# Changing an antibody Fv against a Clostridium DUF6514 family protein

The target is a DUF6514 family protein from Clostridium: MLVVESLKRNFYDENSQKEYFYRLTVKNYEDEDFYGIEIERHDFEKNNLVNIEREYMDYVETDRTKALELLEMVWENQVSPIHLIDILGAYSDNTIERYSLNKELFCV

The starting Fv, numbered sequentially along each chain: VH: EVQLQESGPGLAKPSQTLSLTCSVTGSDVDSFKWNWIRKFPGNKLEYMGYIDYGGDTDYNPSLKSQISITRDTSKNHYYLQLNSVTTEDTATYYCARASIAYRNLEVWGTGTTVTVSS VL: DIVLTQSPASLPVSLGQRATISCRASKSLSDEGNNWLHWYQQKPGQPPKPLIYLASKLESGVPARFSGSGSGTDFTLNIHPVEEEDAATYYCQHGVSDPWTFGGGTKLEIK

Predicted structure:
Amino acid sequence: MLVVESLKRNFYDENSQKEYFYRLTVKNYEDEDFYGIEIERHDFEKNNLVNIEREYMDYVETDRTKALELLEMVWENQVSPIHLIDILGAYSDNTIERYSLNKELFCV
Amino acid sequence: EVQLQESGPGLAKPSQTLSLTCSVTGSDVDSFKWNWIRKFPGNKLEYMGYIDYGGDTDYNPSLKSQISITRDTSKNHYYLQLNSVTTEDTATYYCARASIAYRNLEVWGTGTTVTVSS
Amino acid sequence: DIVLTQSPASLPVSLGQRATISCRASKSLSDEGNNWLHWYQQKPGQPPKPLIYLASKLESGVPARFSGSGSGTDFTLNIHPVEEEDAATYYCQHGVSDPWTFGGGTKLEIK
Repeated sequence: MLVVESLKRNFYDENSQKEYFYRLTVKNYEDEDFYGIEIERHDFEKNNLVNIEREYMDYVETDRTKALELLEMVWENQVSPIHLIDILGAYSDNTIERYSLNKELFCV
Repeated sequence: EVQLQESGPGLAKPSQTLSLTCSVTGSDVDSFKWNWIRKFPGNKLEYMGYIDYGGDTDYNPSLKSQISITRDTSKNHYYLQLNSVTTEDTATYYCARASIAYRNLEVWGTGTTVTVSS
Repeated sequence: DIVLTQSPASLPVSLGQRATISCRASKSLSDEGNNWLHWYQQKPGQPPKPLIYLASKLESGVPARFSGSGSGTDFTLNIHPVEEEDAATYYCQHGVSDPWTFGGGTKLEIK
């Protein structure tokens, strides 16, 4: 699994800071590239790291341009790791279905 | 709203080093690719290079021996340095943020003109 | 380097007429299912403004009288009907390989 793009977003208020990392990943499976999205959030209180949330959705897209569009969308809307599956689950389901119809990607 | 603004000396002498600043608001310079482009007096555009989210740079091969692009994430600025300028470096210089998906230049600064003459 | 050749260099047009601008590439700009050719509009004293991306897709806020077409090495920007505010220089740019390059520009003038 290789990170091919990363976007960062910061949120500040009086007593806390959140740093968001939005990463596009790629992995090759049976000579095809599959893109995933990872969201990581670091929560700080008074400059101390107090929490890390991380979530990853695999097989979101096979087209690089569409995958990058999704990465920018989650960054623009400041999507939290805890909402990743709700927002991108349908994209992953559609990608798996298309690949499975042409190849038996998930026949286990 | 993302806004970019160039600043520079306006006038430079041959053999000097040209230094330009791009001030960025509404977007962090440690995300996306941040580019420099220049427009010559004949209205020709030249892509110069970029600095990316990780701080890695890529330069037009024609400029590789002269150019340096750096950034200051605390000020949210990025910079162009062009060594050993000649009168052929007279141009309007633009900073721009590239789209990550489309490989085009989506947001541009207003431009700063630099004249190189003795 | 990929050379982009725009024609014509200067294009006088009457209001309400159609303007057609050509951009031809020295190598195919088609890759990964996309045509990596973009159009910009630049008015005097202003930076270039994104107009069309991926050959045919309009940027947000661009009027429908602008359209782009083409694939491979041959691309066209079309403006119909031409309005007073369209007087500008138009540039094509490719994003298929390093370094990115621009066309020489086409100056659209209202008669």

All structures and binding outcomes here are computed rather than measured.

## Trial 1: heavy Y53->K

Under heavy Y53->K, predicted affinity falls far below that of the starting design, which remains the template (the best design so far). In CDR-H2, the tyrosine lies against target strand residues E5 and S6, while the lysine variant has no reliable bound arrangement. Lysine might look attractive beside a glutamate, but its charge apparently cannot replace the broad surface of a ring.

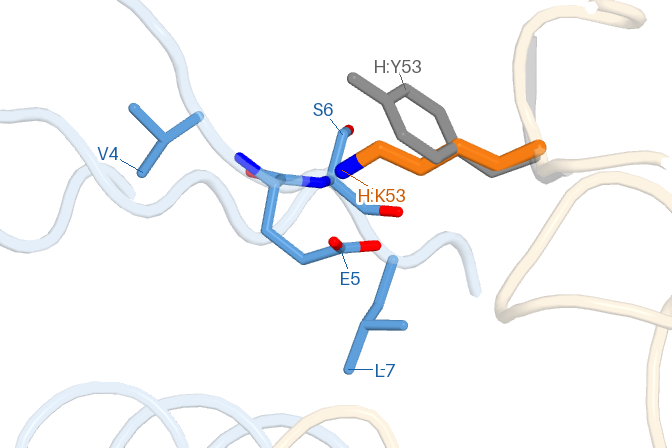
Heavy Y53->K overlaid on the template's pose near target V4, E5, S6 and L7, with the old side chain gray, the new one orange and target residues blue. In every panel, a dashed line is a polar contact in that particular model; the text counts only contacts that most of the models share.

## Trial 2: heavy Y53->N, R97->I and A101->S

Against the target, the variant with heavy Y53->N, R97->I and A101->S is predicted to perform far worse than the template. The ring on the strand is removed again. In CDR-H3, R97 only grazes target W75, while A101 offers target L68 a nonpolar contact that serine may suit less well. The variant cannot be placed reliably, and the three effects cannot be separated.

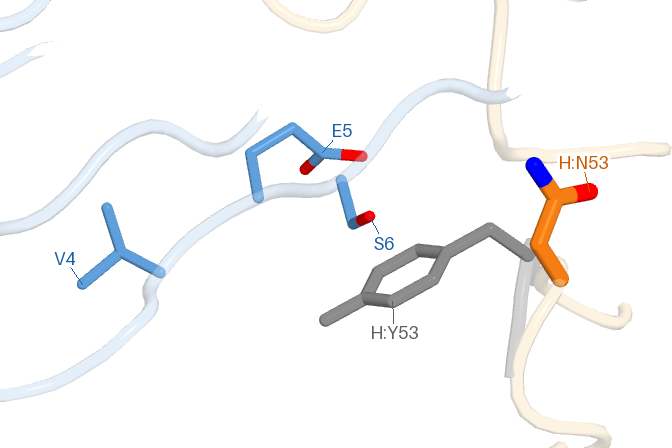
Heavy Y53->N overlaid on the template's pose beside target V4, E5 and S6.

## Trial 3: heavy Y53->G

Heavy Y53->G seems to hurt predicted binding badly, leaving no convincing complex. Glycine has no side chain to cover target E5 and S6, and it makes the loop more flexible. Together with the lysine result, this suggests that losing the tyrosine is itself costly.

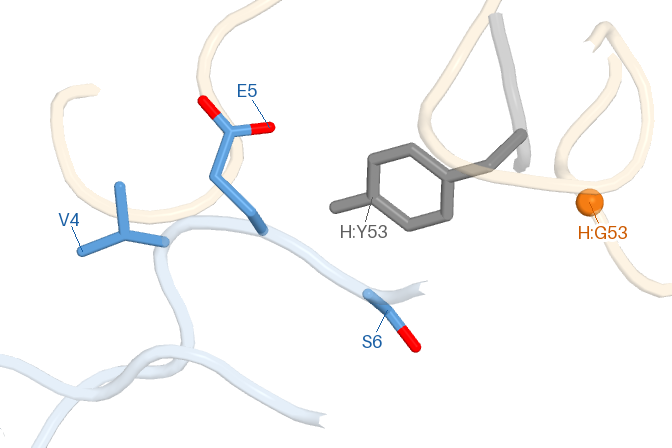
Heavy Y53->G with target V4, E5 and S6.

## Trial 4: heavy I100->S and A101->W, light W36->L

After heavy I100->S and A101->W with light W36->L, the binder is expected to show a large loss in affinity. In the template, heavy I100 reaches across target E5, L7 and L68, heavy A101 meets L68, and the light framework's W36 just brushes target T65. No dependable pose emerges. Serine may leave the target leucines uncovered and tryptophan may crowd the helix, but neither effect is isolated.

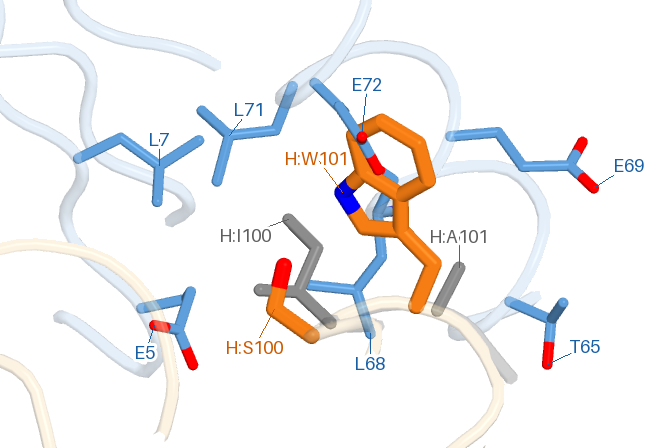
Heavy A101->W and I100->S overlaid on the template's pose among target E5, L7, T65, L68 and E69.

## Trial 5: light N34->Y

As for light N34->Y, the binder ends up with better predicted binding. The CDR-L1 asparagine hydrogen-bonds to target T65. Tyrosine instead bonds to target D63, in the loop just before the helix, and rests against both D63 and T65. Its longer reach and larger surface probably explain the gain. This variant becomes the template.

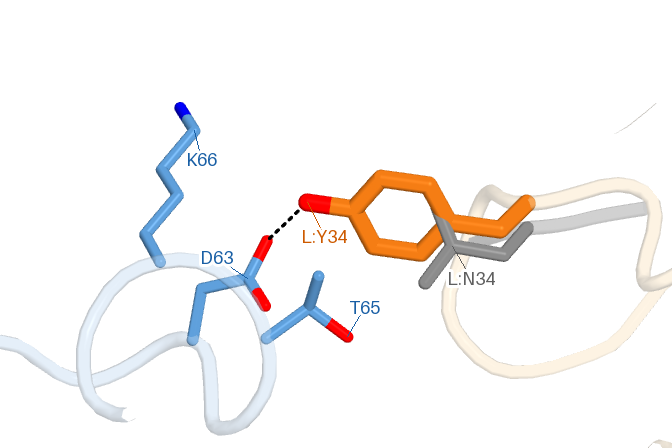
Light N34->Y beside target D63, T65 and K66.

## Trial 6: heavy F32->Y, I100->L and E106->A

Under heavy F32->Y, I100->L and E106->A, predicted affinity goes up. In CDR-H1, Y32 keeps the ring's contacts with target L7 and W75 and adds a hydrogen bond to target E72. L100 touches the same target residues as isoleucine: E5, L7, L68 and E72. A106 makes no lasting contact, but the change removes a CDR-H3 negative charge from beside E72.

That target glutamate thus gains a donor and loses a repelling neighbor, a plausible explanation, though no single change can claim the credit. All three join light Y34 in the template.

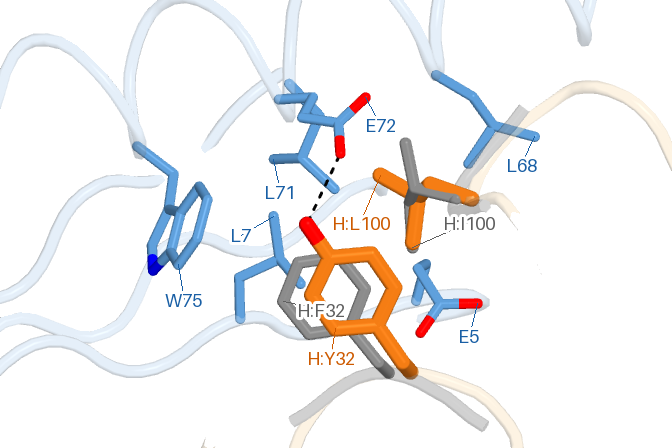
Heavy I100->L and F32->Y among target E5, L7, L68, L71, E72 and W75.

## Trial 7: heavy Y32->S and L100->K, light Y34->T

The variant with heavy Y32->S and L100->K plus light Y34->T performs far worse than the template in the prediction, with no trustworthy pose. Small polar groups replace the heavy-chain ring on target L7 and W75 and the light-chain ring on target D63 and T65. Lysine also brings a charge toward target L7 and L68. Any of these could contribute.

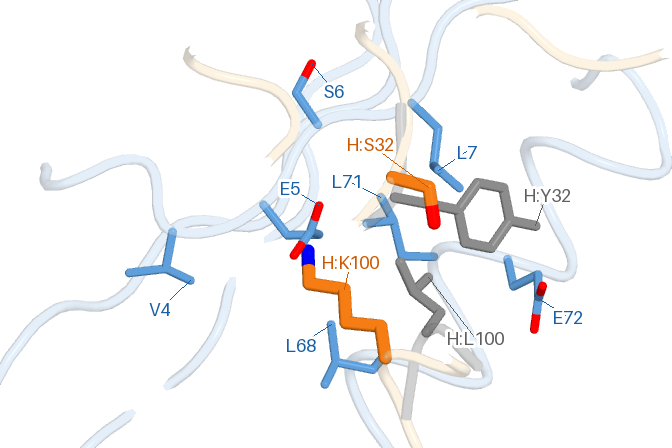
Heavy L100->K and Y32->S overlaid on the template's pose near target E5, L7, L68 and E72.

## Trial 8: heavy D28->E

Heavy D28->E seems not to matter for predicted binding. The CDR-H1 aspartate skims target K8 and N10, and the longer glutamate reaches N10 with a hydrogen bond. At the edge of an interface, such a bond may do little more than replace one with water. The template keeps D28.

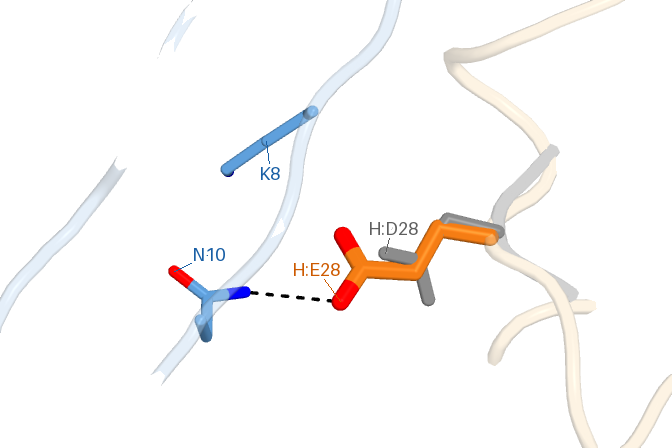
Heavy D28->E with target K8 and N10.

## Trial 9: heavy L100->N

After heavy L100->N, the binder shows a large predicted loss in affinity and cannot be positioned with confidence. Leucine spans the target's strand (E5, L7) and helix (L68, E72). Asparagine is similar in size but polar, so this single change suggests that the site needs a hydrophobic side chain.

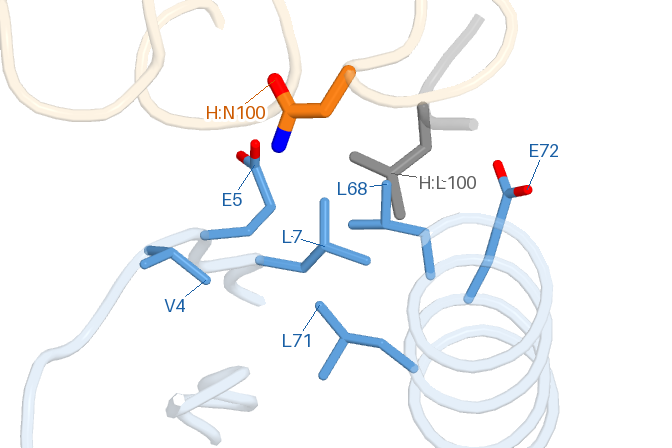
Heavy L100->N overlaid on the template's pose among target E5, L7, L68, L71 and E72.

## Trial 10: heavy L100->F

As for heavy L100->F, the modelled binder ends up binding worse. Phenylalanine keeps target L7, L68 and E72 and reaches L71, but gives up E5, while heavy Y53 loses its contact with target V4. The bulkier ring seems to favor the helix at the strand's expense, so shape probably matters alongside hydrophobicity.

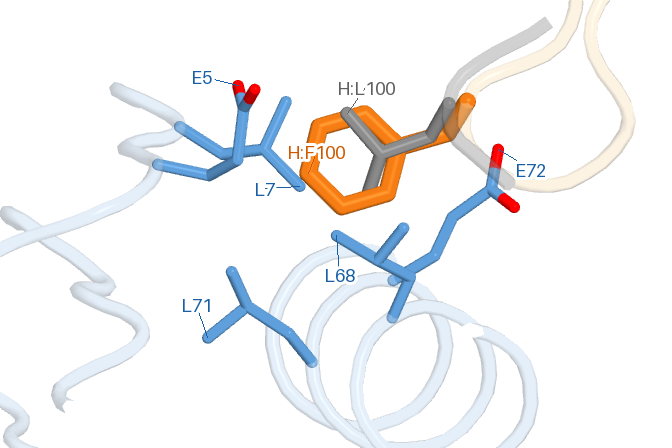
Heavy L100->F among target E5, L7, L68, L71 and E72.

## Trial 11: heavy D28->E, Y32->F and Y53->G

Under heavy D28->E, Y32->F and Y53->G, computed affinity goes down. E28 leans on target N10. F32 touches target L7, E72 and W75 but lacks the hydrogen bond to E72, and G53 gives up target V4, E5 and S6.

Elsewhere, heavy S27 now meets target W75, heavy L100 reaches target L71, and heavy R97 forms a salt bridge with target E72. These gains apparently fall short of the losses, although glycine at heavy 53 is compatible with a bound pose in this background.

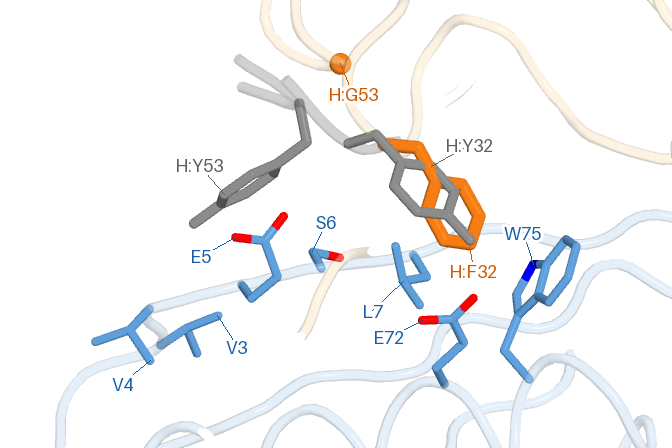
Heavy Y32->F and Y53->G with target V3 through L7, E72 and W75.

## Trial 12: heavy Y32->S and L100->A, light Y34->M

Against the target, the variant with heavy Y32->S and L100->A plus light Y34->M is predicted to do far worse than the template. It lacks the tyrosines that bond to target E72 and D63, and alanine is probably too short to span target L7 and L68. With no credible complex to inspect, the blame cannot be divided.

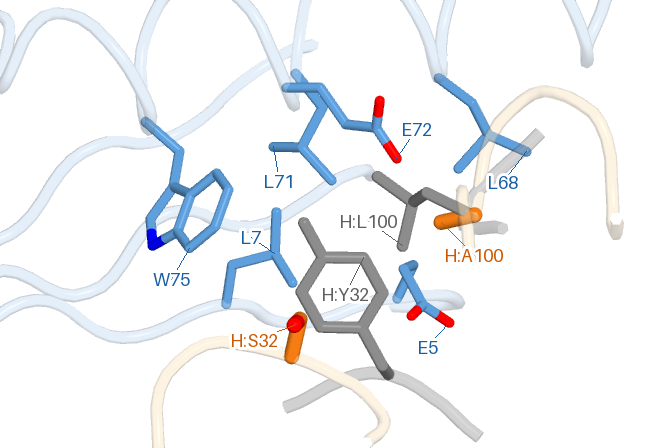
Heavy L100->A and Y32->S near target E5, L7, L68, E72 and W75.

## Trial 13: heavy K33->Q

Heavy K33->Q appears very damaging to predicted binding, and the bound arrangement becomes uncertain. This CDR-H1 lysine has only marginal contact with target E5, so the contacts do not explain a loss this large. Its charge may complement the acidic target surface, or it may support the neighboring loops.

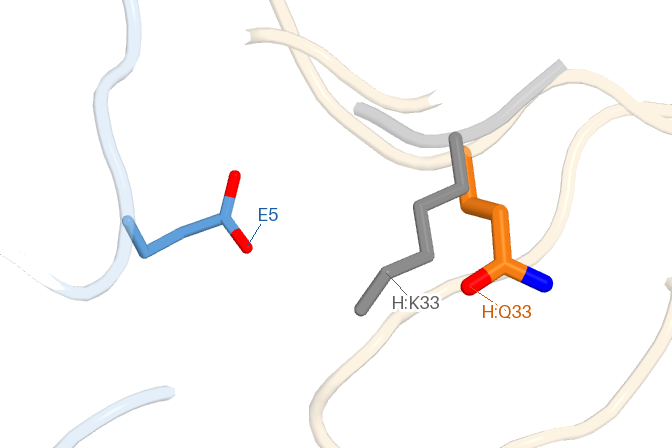
Heavy K33->Q overlaid on the template's pose beside target E5.

## Trial 14: heavy A101->D

After heavy A101->D, the binder is expected to lose a great deal of affinity, and no reliable pose is found. Alanine's methyl group sits against target L68. Aspartate would press a charge against that leucine, close to the negative target E69, and both effects are likely to be unfavorable.

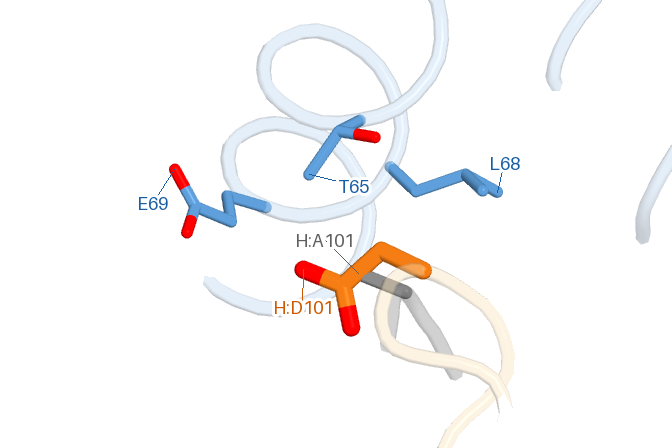
Heavy A101->D overlaid on the template's pose near target T65, L68 and E69.

## Trial 15: heavy D58->N

As for heavy D58->N, the binder is predicted to bind about as well as before. Neither side chain at this CDR-H2 position consistently reaches the target, which probably explains why removing the charge matters so little. The template keeps D58.

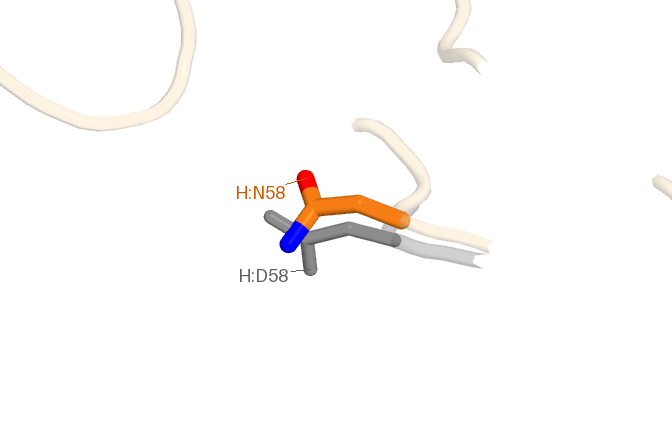
Heavy D58->N, with no target residue close enough to draw.

## Trial 16: heavy A101->I

Under heavy A101->I, predicted affinity drops steeply. Isoleucine adds target T65 and E69 to alanine's contact with L68, but heavy Y102 loses its packing against those same two residues. Light Y34 also stops resting against target D63, and heavy K33 ends up near the like-charged target R64. The larger side chain seems to gain its contacts by displacing its neighbors.

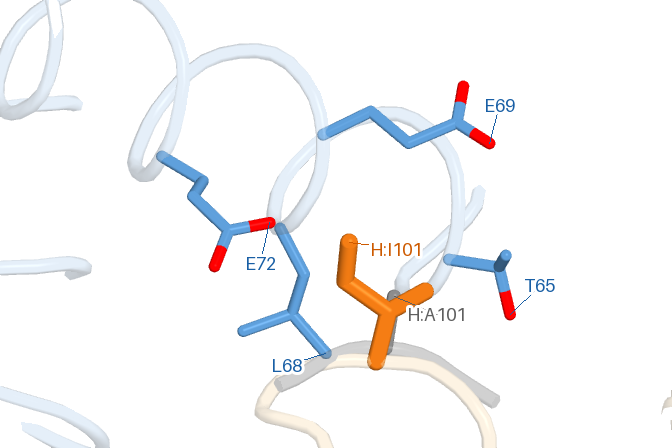
Heavy A101->I against target T65, L68, E69 and E72.

## Trial 17: heavy S31->K and L100->I, light Y34->L

The variant with heavy S31->K and L100->I plus light Y34->L is computed to perform far worse than the template, without a settled pose. In the template, heavy S31 nestles against target L7 and bonds to the backbone of target K8, a close fit that lysine is unlikely to copy. Light L34 cannot make tyrosine's bond to target D63. Isoleucine at heavy 100 works in earlier templates, so the other two changes are likelier causes.

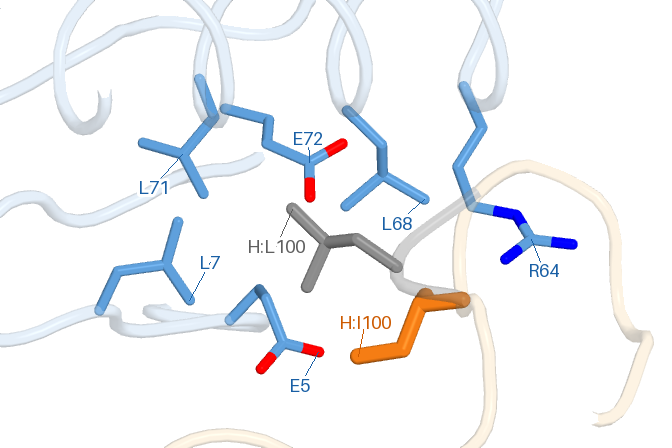
Heavy L100->I overlaid on the template's pose among target E5, L7, R64, L68, L71 and E72.

## Trial 18: heavy Y102->H and R103->E, light W36->T

Heavy Y102->H and R103->E with light W36->T seem to hurt predicted binding severely, and no dependable complex results. Reversing heavy R103's charge could in principle relieve repulsion from target R64. However, histidine may not reproduce heavy Y102's fit against target T65 and E69 or its bond to E69, and light W36, though it hardly reaches T65, may support the loops. The charge reversal remains untested alone.

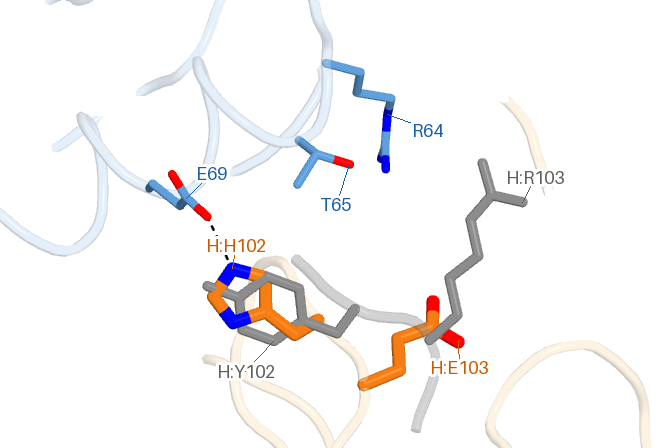
Heavy Y102->H and R103->E with target R64, T65 and E69.

## The design with light N34->Y and heavy F32->Y, I100->L and E106->A

The best design is the template from trial 6, predicted to bind far better than the start and with a confidently modelled interface: VH: EVQLQESGPGLAKPSQTLSLTCSVTGSDVDSYKWNWIRKFPGNKLEYMGYIDYGGDTDYNPSLKSQISITRDTSKNHYYLQLNSVTTEDTATYYCARASLAYRNLAVWGTGTTVTVSS VL: DIVLTQSPASLPVSLGQRATISCRASKSLSDEGYNWLHWYQQKPGQPPKPLIYLASKLESGVPARFSGSGSGTDFTLNIHPVEEEDAATYYCQHGVSDPWTFGGGTKLEIK

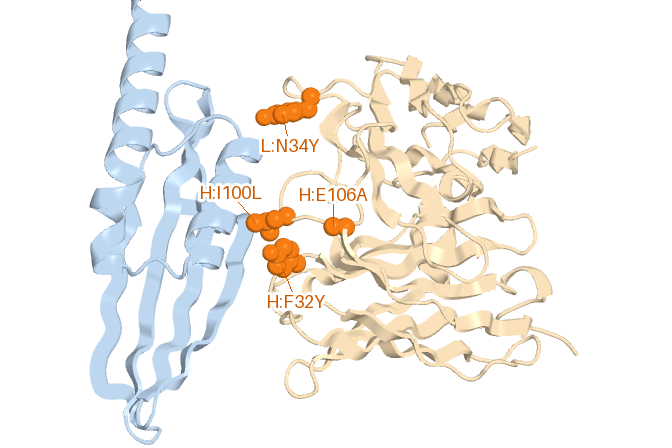
The whole final complex, with the target pale blue, the binder pale orange and the side chains that differ from the start as orange spheres.

## What this target wants from a binder

The predictions favor a binder that covers both the target's strand at V4 to K8 and its helix at T65 to W75. Between them, heavy 100 does best with a medium-sized aliphatic side chain, leucine or isoleucine, against target L7 and L68. Heavy 101 appears to need something small and nonpolar, with alanine the best of those tried.

Around this center, the favored design places tyrosines. Heavy Y53 covers the strand, while heavy Y32, heavy Y102 and light Y34 combine ring contacts with hydrogen bonds to target E72, E69 and D63, respectively. Single changes support heavy Y53 and light Y34, whereas the other two are tested only in combinations. The design also retains heavy D30's salt bridge to target K8, heavy S31's bond to that residue's backbone, and heavy K33, which matters more than its contacts suggest.

The predictions argue against polar or aromatic side chains at heavy 100, bulk or negative charge at heavy 101, loss of the rings, and possibly an acid at heavy 106 near target E72. Conservative changes at heavy 28 and 58 make little difference, and a new contact offers no predicted benefit when it displaces those of its neighbors.